Side-chain changes in a minibinder against a Psychrosphaera flavodoxin domain

A tyrosine, the only aromatic residue of the site, sat among aspartates and glutamates on a helix of the target, a flavodoxin domain-containing protein from Psychrosphaera. All structures and outcomes below came from computation rather than experiment.

Target sequence: MIYIYVGTETGTAEYVADELIDVLNEHDLAHQLVENDELPDVNNGDIWLFCTSTHGAGEVPNNLKPIYNMLLSKDSLEGLKHLVIGLGDSSYDTFCHAAKAIHTTLINKGSASVSEPILADAMSDELPEDLIIPQFNALISDLS

Starting binder, 86 residues: SPVKFTEEDAEELLEALDAEGATPKARRQLKRIVARANKKAKRISPGELAELVRRRLESMFNNGLASEEQVEALRRIFMEKIEAAQ

Computed backbone of the complex, before any changes:
């Protein structure tokens, strides 16, 4: 099972996640968009997928803060796999800090990343979806 | 029948965006909104589609891709097509 968590303030991460879900559906991969402040029990083969922007002084968006605080409180996430997708703006020192913080926390708790975080820069001439979706498609076989 | 935005509808939307000057990125985002709206129209009600479009246009404004005036002009065109399909 793939559990999807979205952190956003301007809507971009939500629209990226909507396209990620379309990719998962096209490959018949079981998934759930988690819209409450709960972490599922860790089962072998489960993947936690985070798609988040960075706001303020490098903080996790307000709607994802409860989940991030739960991650910080976990003793161990061994057996979990994860993938982090981050959106940021490279004109700020806090570029993708929320995504990087989540990834580092998951690694430190023993979760295995499917790949390095996929990052999109708002300063790019490309849409975030165009930067992210091709890289996500390339990883599809690692999400089963 | 589901709402459908044609190539002519997309050109009308792009002209409205370009009236005040549009970046290549803003034009690409608008084209993506049209494509996504067409895909979603097969599965959601016209009312839900209208809300989806409204939120995506609001995001264009919040991300600096479109002015408030551009967003309003685009919204009118989208809503006209959605209402005509009912």
């Amino acid at each position: 099972m793939i559990y999807i968590y979205v952190g956003t303030e301007t809507g971009t991460a939500e629209y990226v996640a909507d396209e990620l879900i379309d990719v998962l559906n096209e490959h018949d991969l079981a998934h759930q968009l988690v819209e409450n402040d709960e972490l599922p029990d860790v089962n072998n083969g489960d993947i936690w997928l985070f798609c988040t922007s960075t706001h303020g002084a490098g903080e996790v968006p307000n709607n994802l803060k409860p989940i991030y605080n739960m991650l910080l409180s976990k003793d161990s996430l061994e057996g979990l796999k994860h993938l982090v997708i981050g959106l940021g703006d490279s004109s700020y020192d806090t570029f993708c800090h929320a995504a990087k913080a989540i990834h580092t926390t998951l690694i430190n708790k023993g979760s295995a990343s499917v790949s390095e975080p996929i990052l999109a820069d708002a300063m790019s001439d490309e849409l975030p979806e165009d930067l992210i979706i091709p890289q996500f498609n390339a990883l599809i076989s690692d999400l089963s | 029948s589901p709402v459908k935005f044609t190539e002519e509808d997309a050109e009308e939307l792009l002209e409205a965006l370009d009236a005040e000057g549009a970046t290549p990125k803003a034009r690409r985002q608008l084209k993506r909104i049209v494509a996504r709206a067409n895909k979603k129209a097969k599965r959601i009600s016209p009312g839900e589609l209208a809300e989806l479009v409204r939120r995506r246009l609001e995001s264009m404004f919040n991300n600096g891709l479109a002015s408030e005036e551009q967003v309003e002009a685009l919204r009118r065109i989208f809503m006209e097509k959605i209402e005509a399909a009912q």

The binder laid its second and third helices against this acidic helix, an adjacent threonine loop and the segment around target Leu127. Each round changed the template, meaning the best design up to that point.

Round 1. The changes p.Lys40Arg, p.Arg55Val and p.Asn63Ser came out far behind in the prediction. Binder Lys40 and Arg55 had formed salt bridges with target Asp18 and Glu14, and binder Asn63 had hydrogen-bonded to target Thr10 and Thr12. Valine lacks charge and serine has less reach, but no reliable pose emerged to show which mattered.

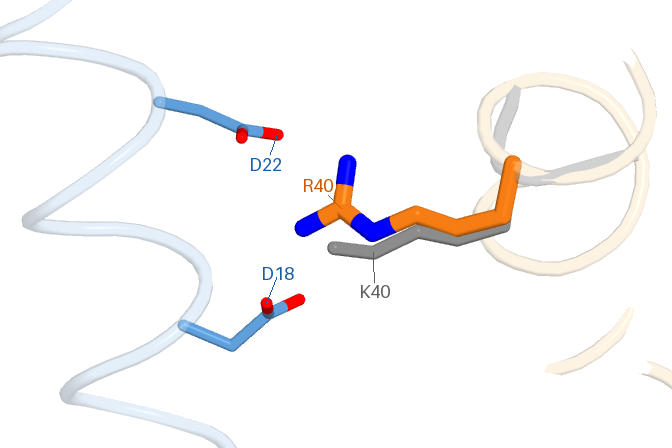
The p.Lys40Arg change overlaid on the template pose near target Asp18 and Asp22, with the old side chain gray, the new one orange and target residues blue. Dashes in these pictures mark polar contacts in a single prediction; a bond that most other predictions lack is treated as absent in the text.

Round 2. Combining p.Arg32Lys, p.Arg36Glu, p.Arg56Gln and p.Ser59Lys put the design far behind, with no dependable predicted pose. The three arginines had paired with target Asp18, Glu19, Asp22 and Asp130, while binder Ser59 had hydrogen-bonded to the target Thr10 backbone. Removing or reversing positive charge probably suited this acidic surface poorly.

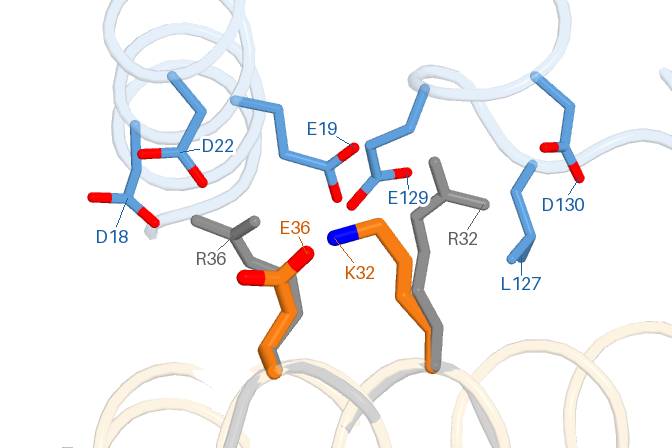
The p.Arg32Lys and p.Arg36Glu changes overlaid on the template pose near target Asp18, Glu19, Asp22 and Asp130.

Round 3. Alone, p.Ser59Trp came out far behind in the prediction. The serine, on the third helix, had lain against target Tyr15 beside the threonine loop. Tryptophan may not have fitted that particular arrangement, although the variant's placement was too uncertain to tell.

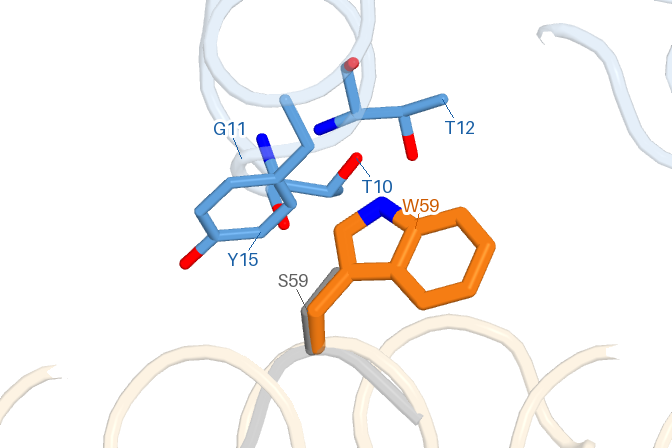
The p.Ser59Trp change overlaid on the template pose near target Thr10, Thr12 and Tyr15.

Round 4. With p.Arg32Lys, p.Arg36Glu and p.Ser59Lys, the prediction fell far behind and the pose was unresolved. Keeping binder Arg56 thus did not rescue the other changes of round 2. Glutamate would have faced target Asp18 and Asp22, the former partners of binder Arg36, and repulsion may have contributed.

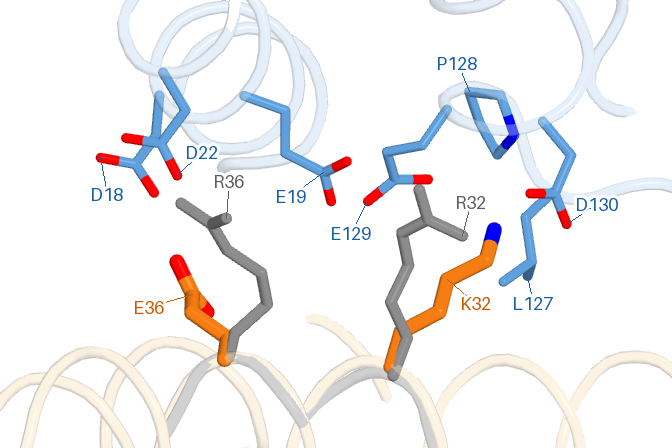
The p.Arg32Lys and p.Arg36Glu changes overlaid on the template pose near target Asp18, Asp22, Glu129 and Asp130.

Round 5. The single change p.Arg55Ile came out behind the template. It removed a third-helix salt bridge to target Glu14, and the model no longer placed the binder reliably. A hydrocarbon side chain cannot pair with a carboxylate, which suggested that the charge was useful here.

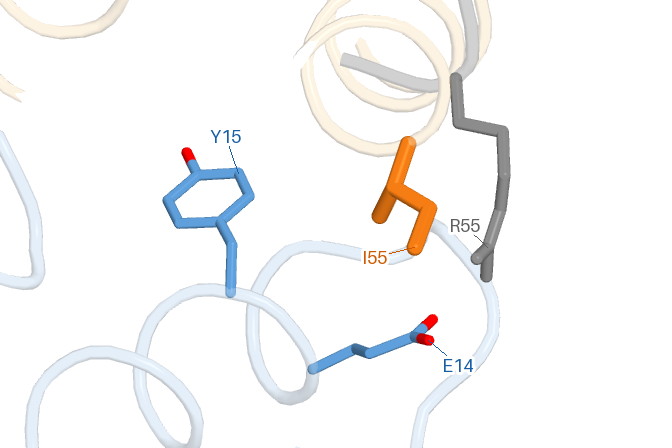
The p.Arg55Ile change near target Glu14 and Tyr15.

Round 6. Together, p.Gln29Arg, p.Glu48Asp and p.Asn62Asp came out ahead in the prediction and formed the new template. On the second helix, Gln29 had contacted only target Leu127; arginine kept that contact, reached target Tyr15 and formed a salt bridge with target Glu129. Binder residue 62 still touched target Thr10, and residue 48 had no lasting contact. Binder Arg32 traded its bridge with target Glu19 for one with Glu129. The long, charged Arg29 was the likeliest contributor, but it was not tested alone.

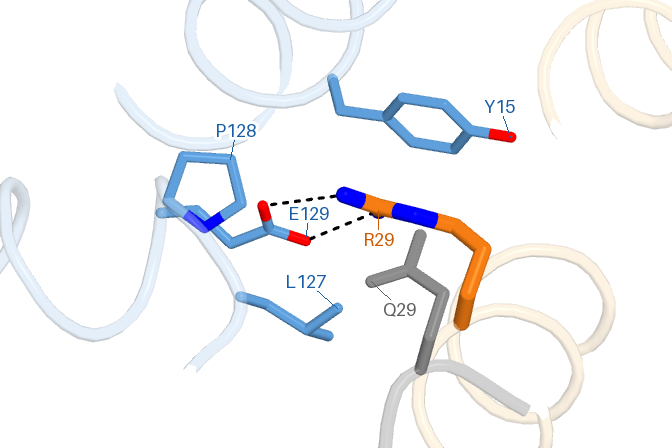
The p.Gln29Arg change near target Tyr15, Leu127 and Glu129.

Round 7. The set p.Ala10Val, p.Leu52Gln, p.Ser59Trp and p.Asn63Asp moved ahead in the prediction and was carried forward. Binder Trp59 gave up serine's hydrogen bond but spread across target Glu14, Tyr15 and Asp18. Binder Asp63 rested against target Gly11 and Thr12 in place of asparagine's hydrogen bonds, and binder Arg32 regained its bridge to target Glu19. Binder positions 10 and 52 made no persistent contact. Given round 3, the broad tryptophan ring apparently depended on accompanying or earlier changes to be accommodated.

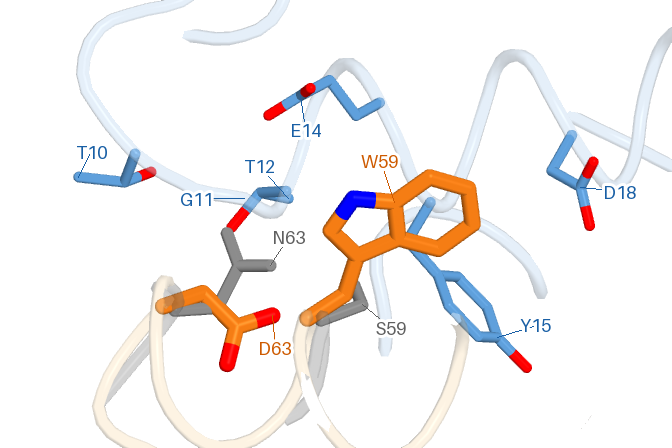
The p.Ser59Trp and p.Asn63Asp changes near target Thr12, Glu14, Tyr15 and Asp18, with the old binder overlaid on the new pose.

Round 8. A variant carrying p.Arg32Glu, p.Trp59Phe and p.Asp62Ile landed far behind, without a trustworthy modelled pose. Isoleucine removed a negative charge close to target Glu14, but phenylalanine offered less ring surface to target Tyr15. Glutamate also reversed the charge that had paired with target Glu19 and Asp130, plausibly the greatest cost.

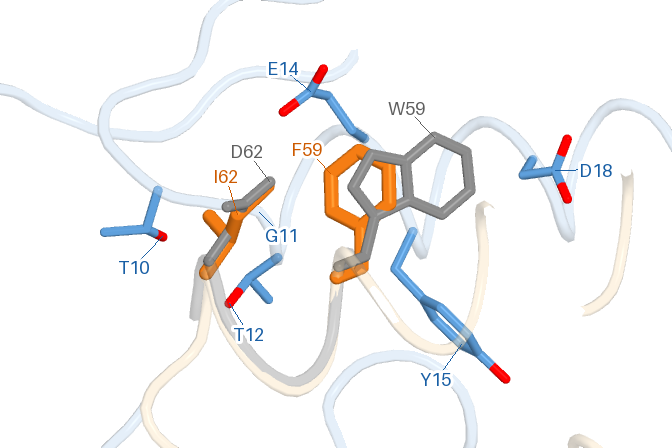
The p.Trp59Phe and p.Asp62Ile changes overlaid on the template pose near target Thr10, Glu14, Tyr15 and Asp18.

Round 9. By itself, p.Arg36Ala came out far ahead in the prediction and became the template. The arginine, on the second helix, had formed a salt bridge with target Asp22, which alanine only grazed. New contacts appeared nearby: binder Ile33, Lys39 and Lys40 settled against target Tyr15, Glu26 and Asp22, respectively. A few others were lost, including the bridge from binder Arg56 to target Glu19. A small, neutral residue may have let the helix seat better without the repulsion expected of glutamate.

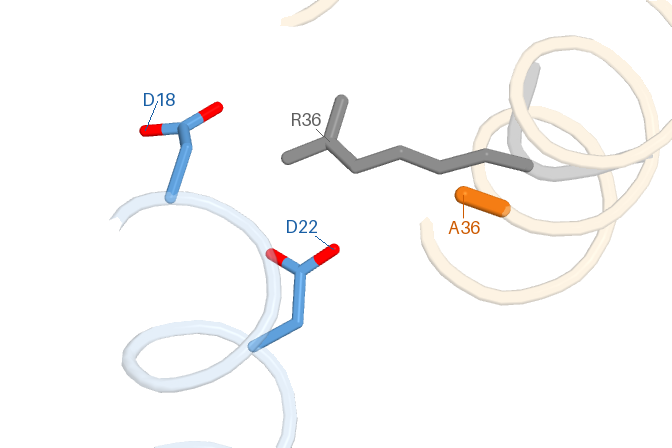
The p.Arg36Ala change near target Asp18 and Asp22.

Round 10. The prediction placed p.Arg28Gln, p.Lys39Glu, p.Arg55Tyr and p.Leu65Ile far behind, with the pose uncertain. The first three removed the partners of target Asp130, Glu26 and Asp18, whereas binder Leu65, in a loop, had only brushed target Leu127. Lost charge pairing was the probable cause, though no single change could be blamed.

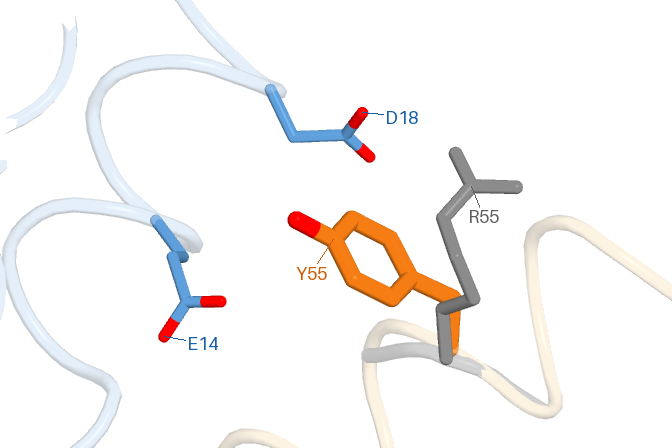
The p.Arg55Tyr change overlaid on the template pose near target Glu14 and Asp18.

Round 11. Introducing p.Arg32Lys, p.Trp59Ser and p.Asp62Asn left the design far behind and its predicted placement unclear. Serine could not cover target Glu14, Tyr15 and Asp18 as tryptophan had, and lysine altered the link to target Glu19 and Asp130. Binder Asp62 had made only marginal contact with the threonine loop.

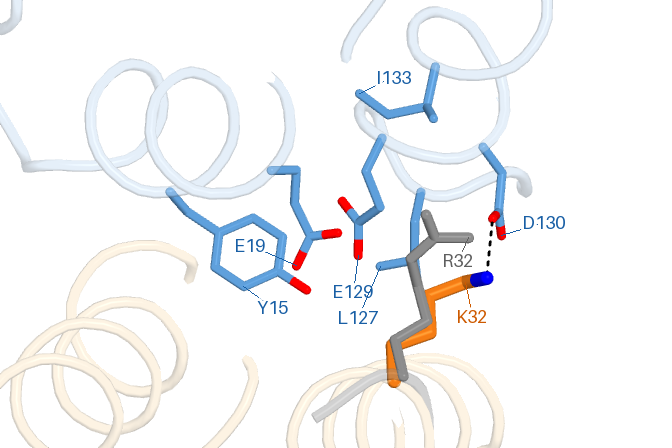
The p.Arg32Lys change near target Glu19, Glu129 and Asp130.

Round 12. The changes p.Ser1Arg, p.Arg32Lys, p.Lys42Glu and p.Asp63Asn finished far behind, and no convincing complex was predicted. Binder positions 1 and 42 had lacked stable target contacts, and Asp63 had bonded to target Thr10 backbone to backbone, which asparagine could also do. Suspicion therefore fell on the loss of Arg32.

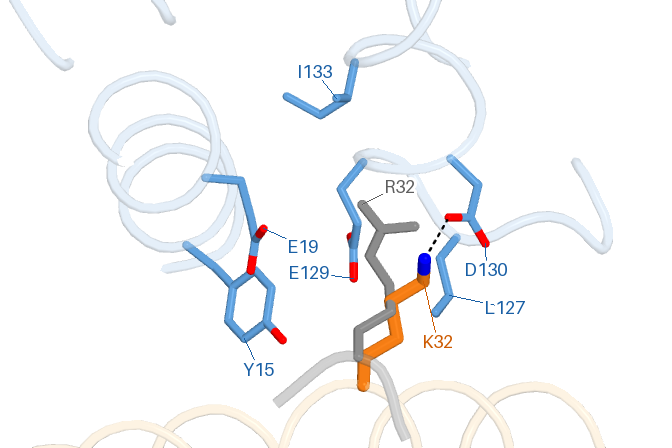
The p.Arg32Lys change near target Tyr15, Glu19 and Asp130.

Round 13. For p.Arg32Lys, p.Arg56Gln and p.Asp62Phe, the prediction came out far behind and yielded no firm pose. Binder Arg56 had lain on target Tyr15 while bridging target Asp18 and Asp22, a charged role that glutamine could not fill. Phenylalanine added bulk beside the threonine loop, but the three effects were inseparable.

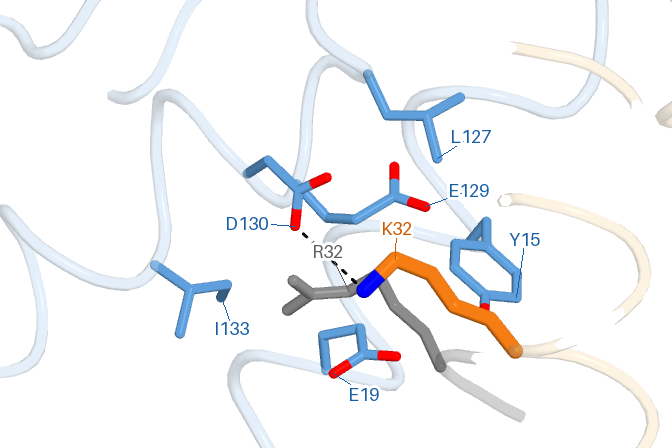
The p.Arg32Lys change near target Glu19, Leu127 and Asp130.

Round 14. On its own, p.Arg32Lys came out far behind in the prediction. Lysine kept the salt bridge to target Asp130 and lay against target Leu127 and Glu129, but lost target Glu19. Binder Ile33 and Lys39 also lost their packing on target Tyr15 and Glu26, while binder Asp63 gained a hydrogen bond to target Thr12. Arginine's broad guanidinium group seemed necessary to span two acids distant in sequence. This change alone could have accounted for rounds 11 to 13, leaving their other changes unjudged.

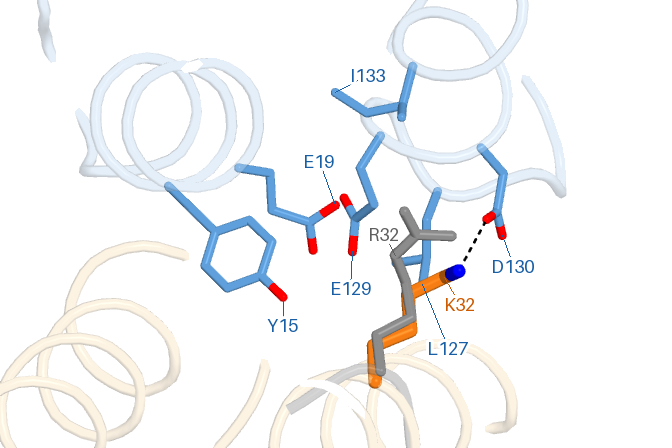
The p.Arg32Lys change near target Glu19, Leu127, Glu129 and Asp130.

Round 15. The combination p.Arg28Phe, p.Arg29Leu, p.Arg32Ile and p.Arg43Pro trailed far behind, with no well-defined predicted pose. Hydrophobic residues might have packed on target Leu127, but could not replace the salt bridges to target Glu19, Glu129 and Asp130. Binder Arg43 had scarcely reached target Asn25 and Glu26, although proline may have disturbed its helix.

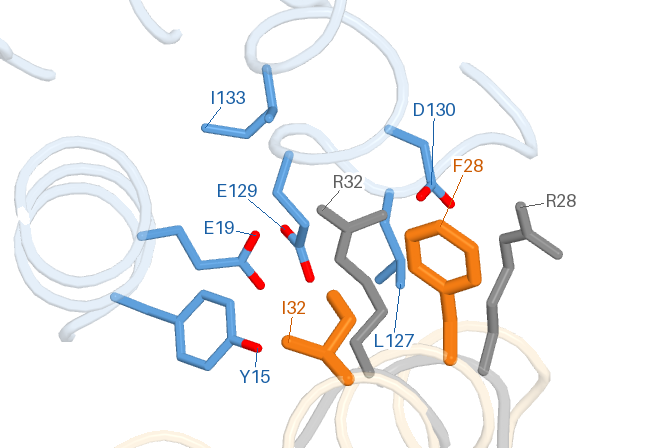
The p.Arg32Ile and p.Arg28Phe changes overlaid on the template pose near target Glu19, Leu127, Glu129 and Asp130.

Round 16. With p.Lys25Tyr, p.Arg28Tyr, p.Arg29Lys and p.Leu65Val, the design came out far behind and could not be modelled reliably on the target. Binder Lys25 had hydrogen-bonded to the target Ser124 backbone, and Arg28 and Arg29 had paired with target Asp130 and Glu129. All three had also packed on target Leu127, which binder Leu65 only skimmed. The tyrosines removed two positive charges, probably a poor exchange beside this acidic segment.

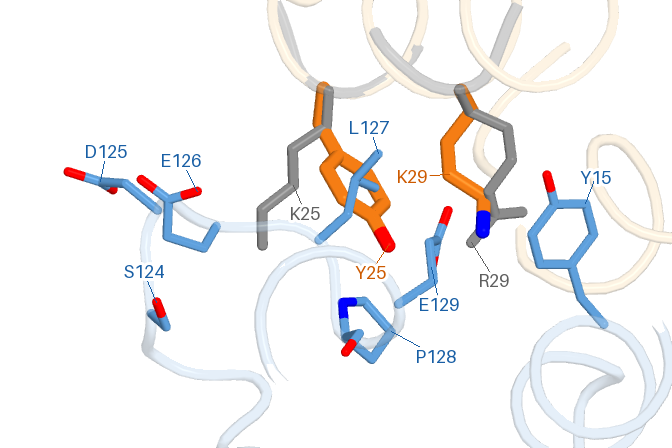
The p.Arg29Lys and p.Lys25Tyr changes overlaid on the template pose near target Ser124, Asp125, Leu127 and Glu129.

The best design was that of round 9, which also retained every change from rounds 6 and 7. It came out far ahead of the start in the prediction, with a confidently modelled interface.

Final binder: SPVKFTEEDVEELLEALDAEGATPKARRRLKRIVAAANKKAKRISPGDLAEQVRRRLEWMFDDGLASEEQVEALRRIFMEKIEAAQ

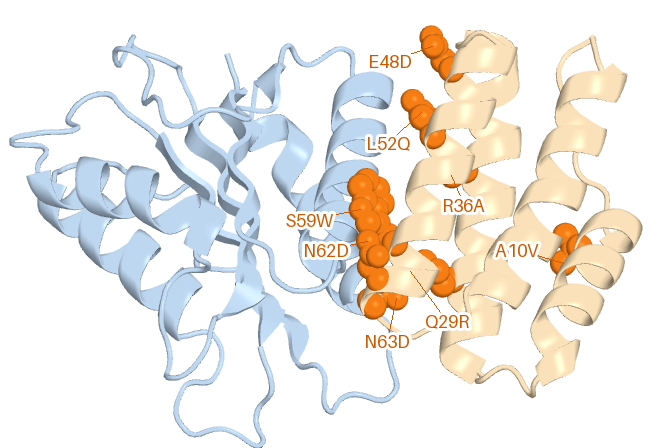
The whole final complex, with the target pale blue, the binder pale orange and side chains that differ from the start as orange spheres.

For this target, the predictions favored long, positively charged side chains matched to particular acids. The firmest case was binder Arg32, spanning target Glu19 and Asp130, where even lysine fell far short. Binder Lys25, Arg28 and Arg29 combined polar contacts with packing on target Leu127, while Lys39, Lys40, Arg55 and Arg56 served target Asp18, Asp22 and Glu26. Target Tyr15 was covered by binder Arg29, Ile33, Arg56 and Trp59, although the tryptophan was favored only alongside other changes. Binder residue 63 held the threonine loop through its backbone.

The predictions argued against exchanging these charged residues for acidic or hydrophobic ones, though most such exchanges were tested in groups. Nor was every salt bridge worth keeping: at binder position 36, they favored a small alanine over arginine.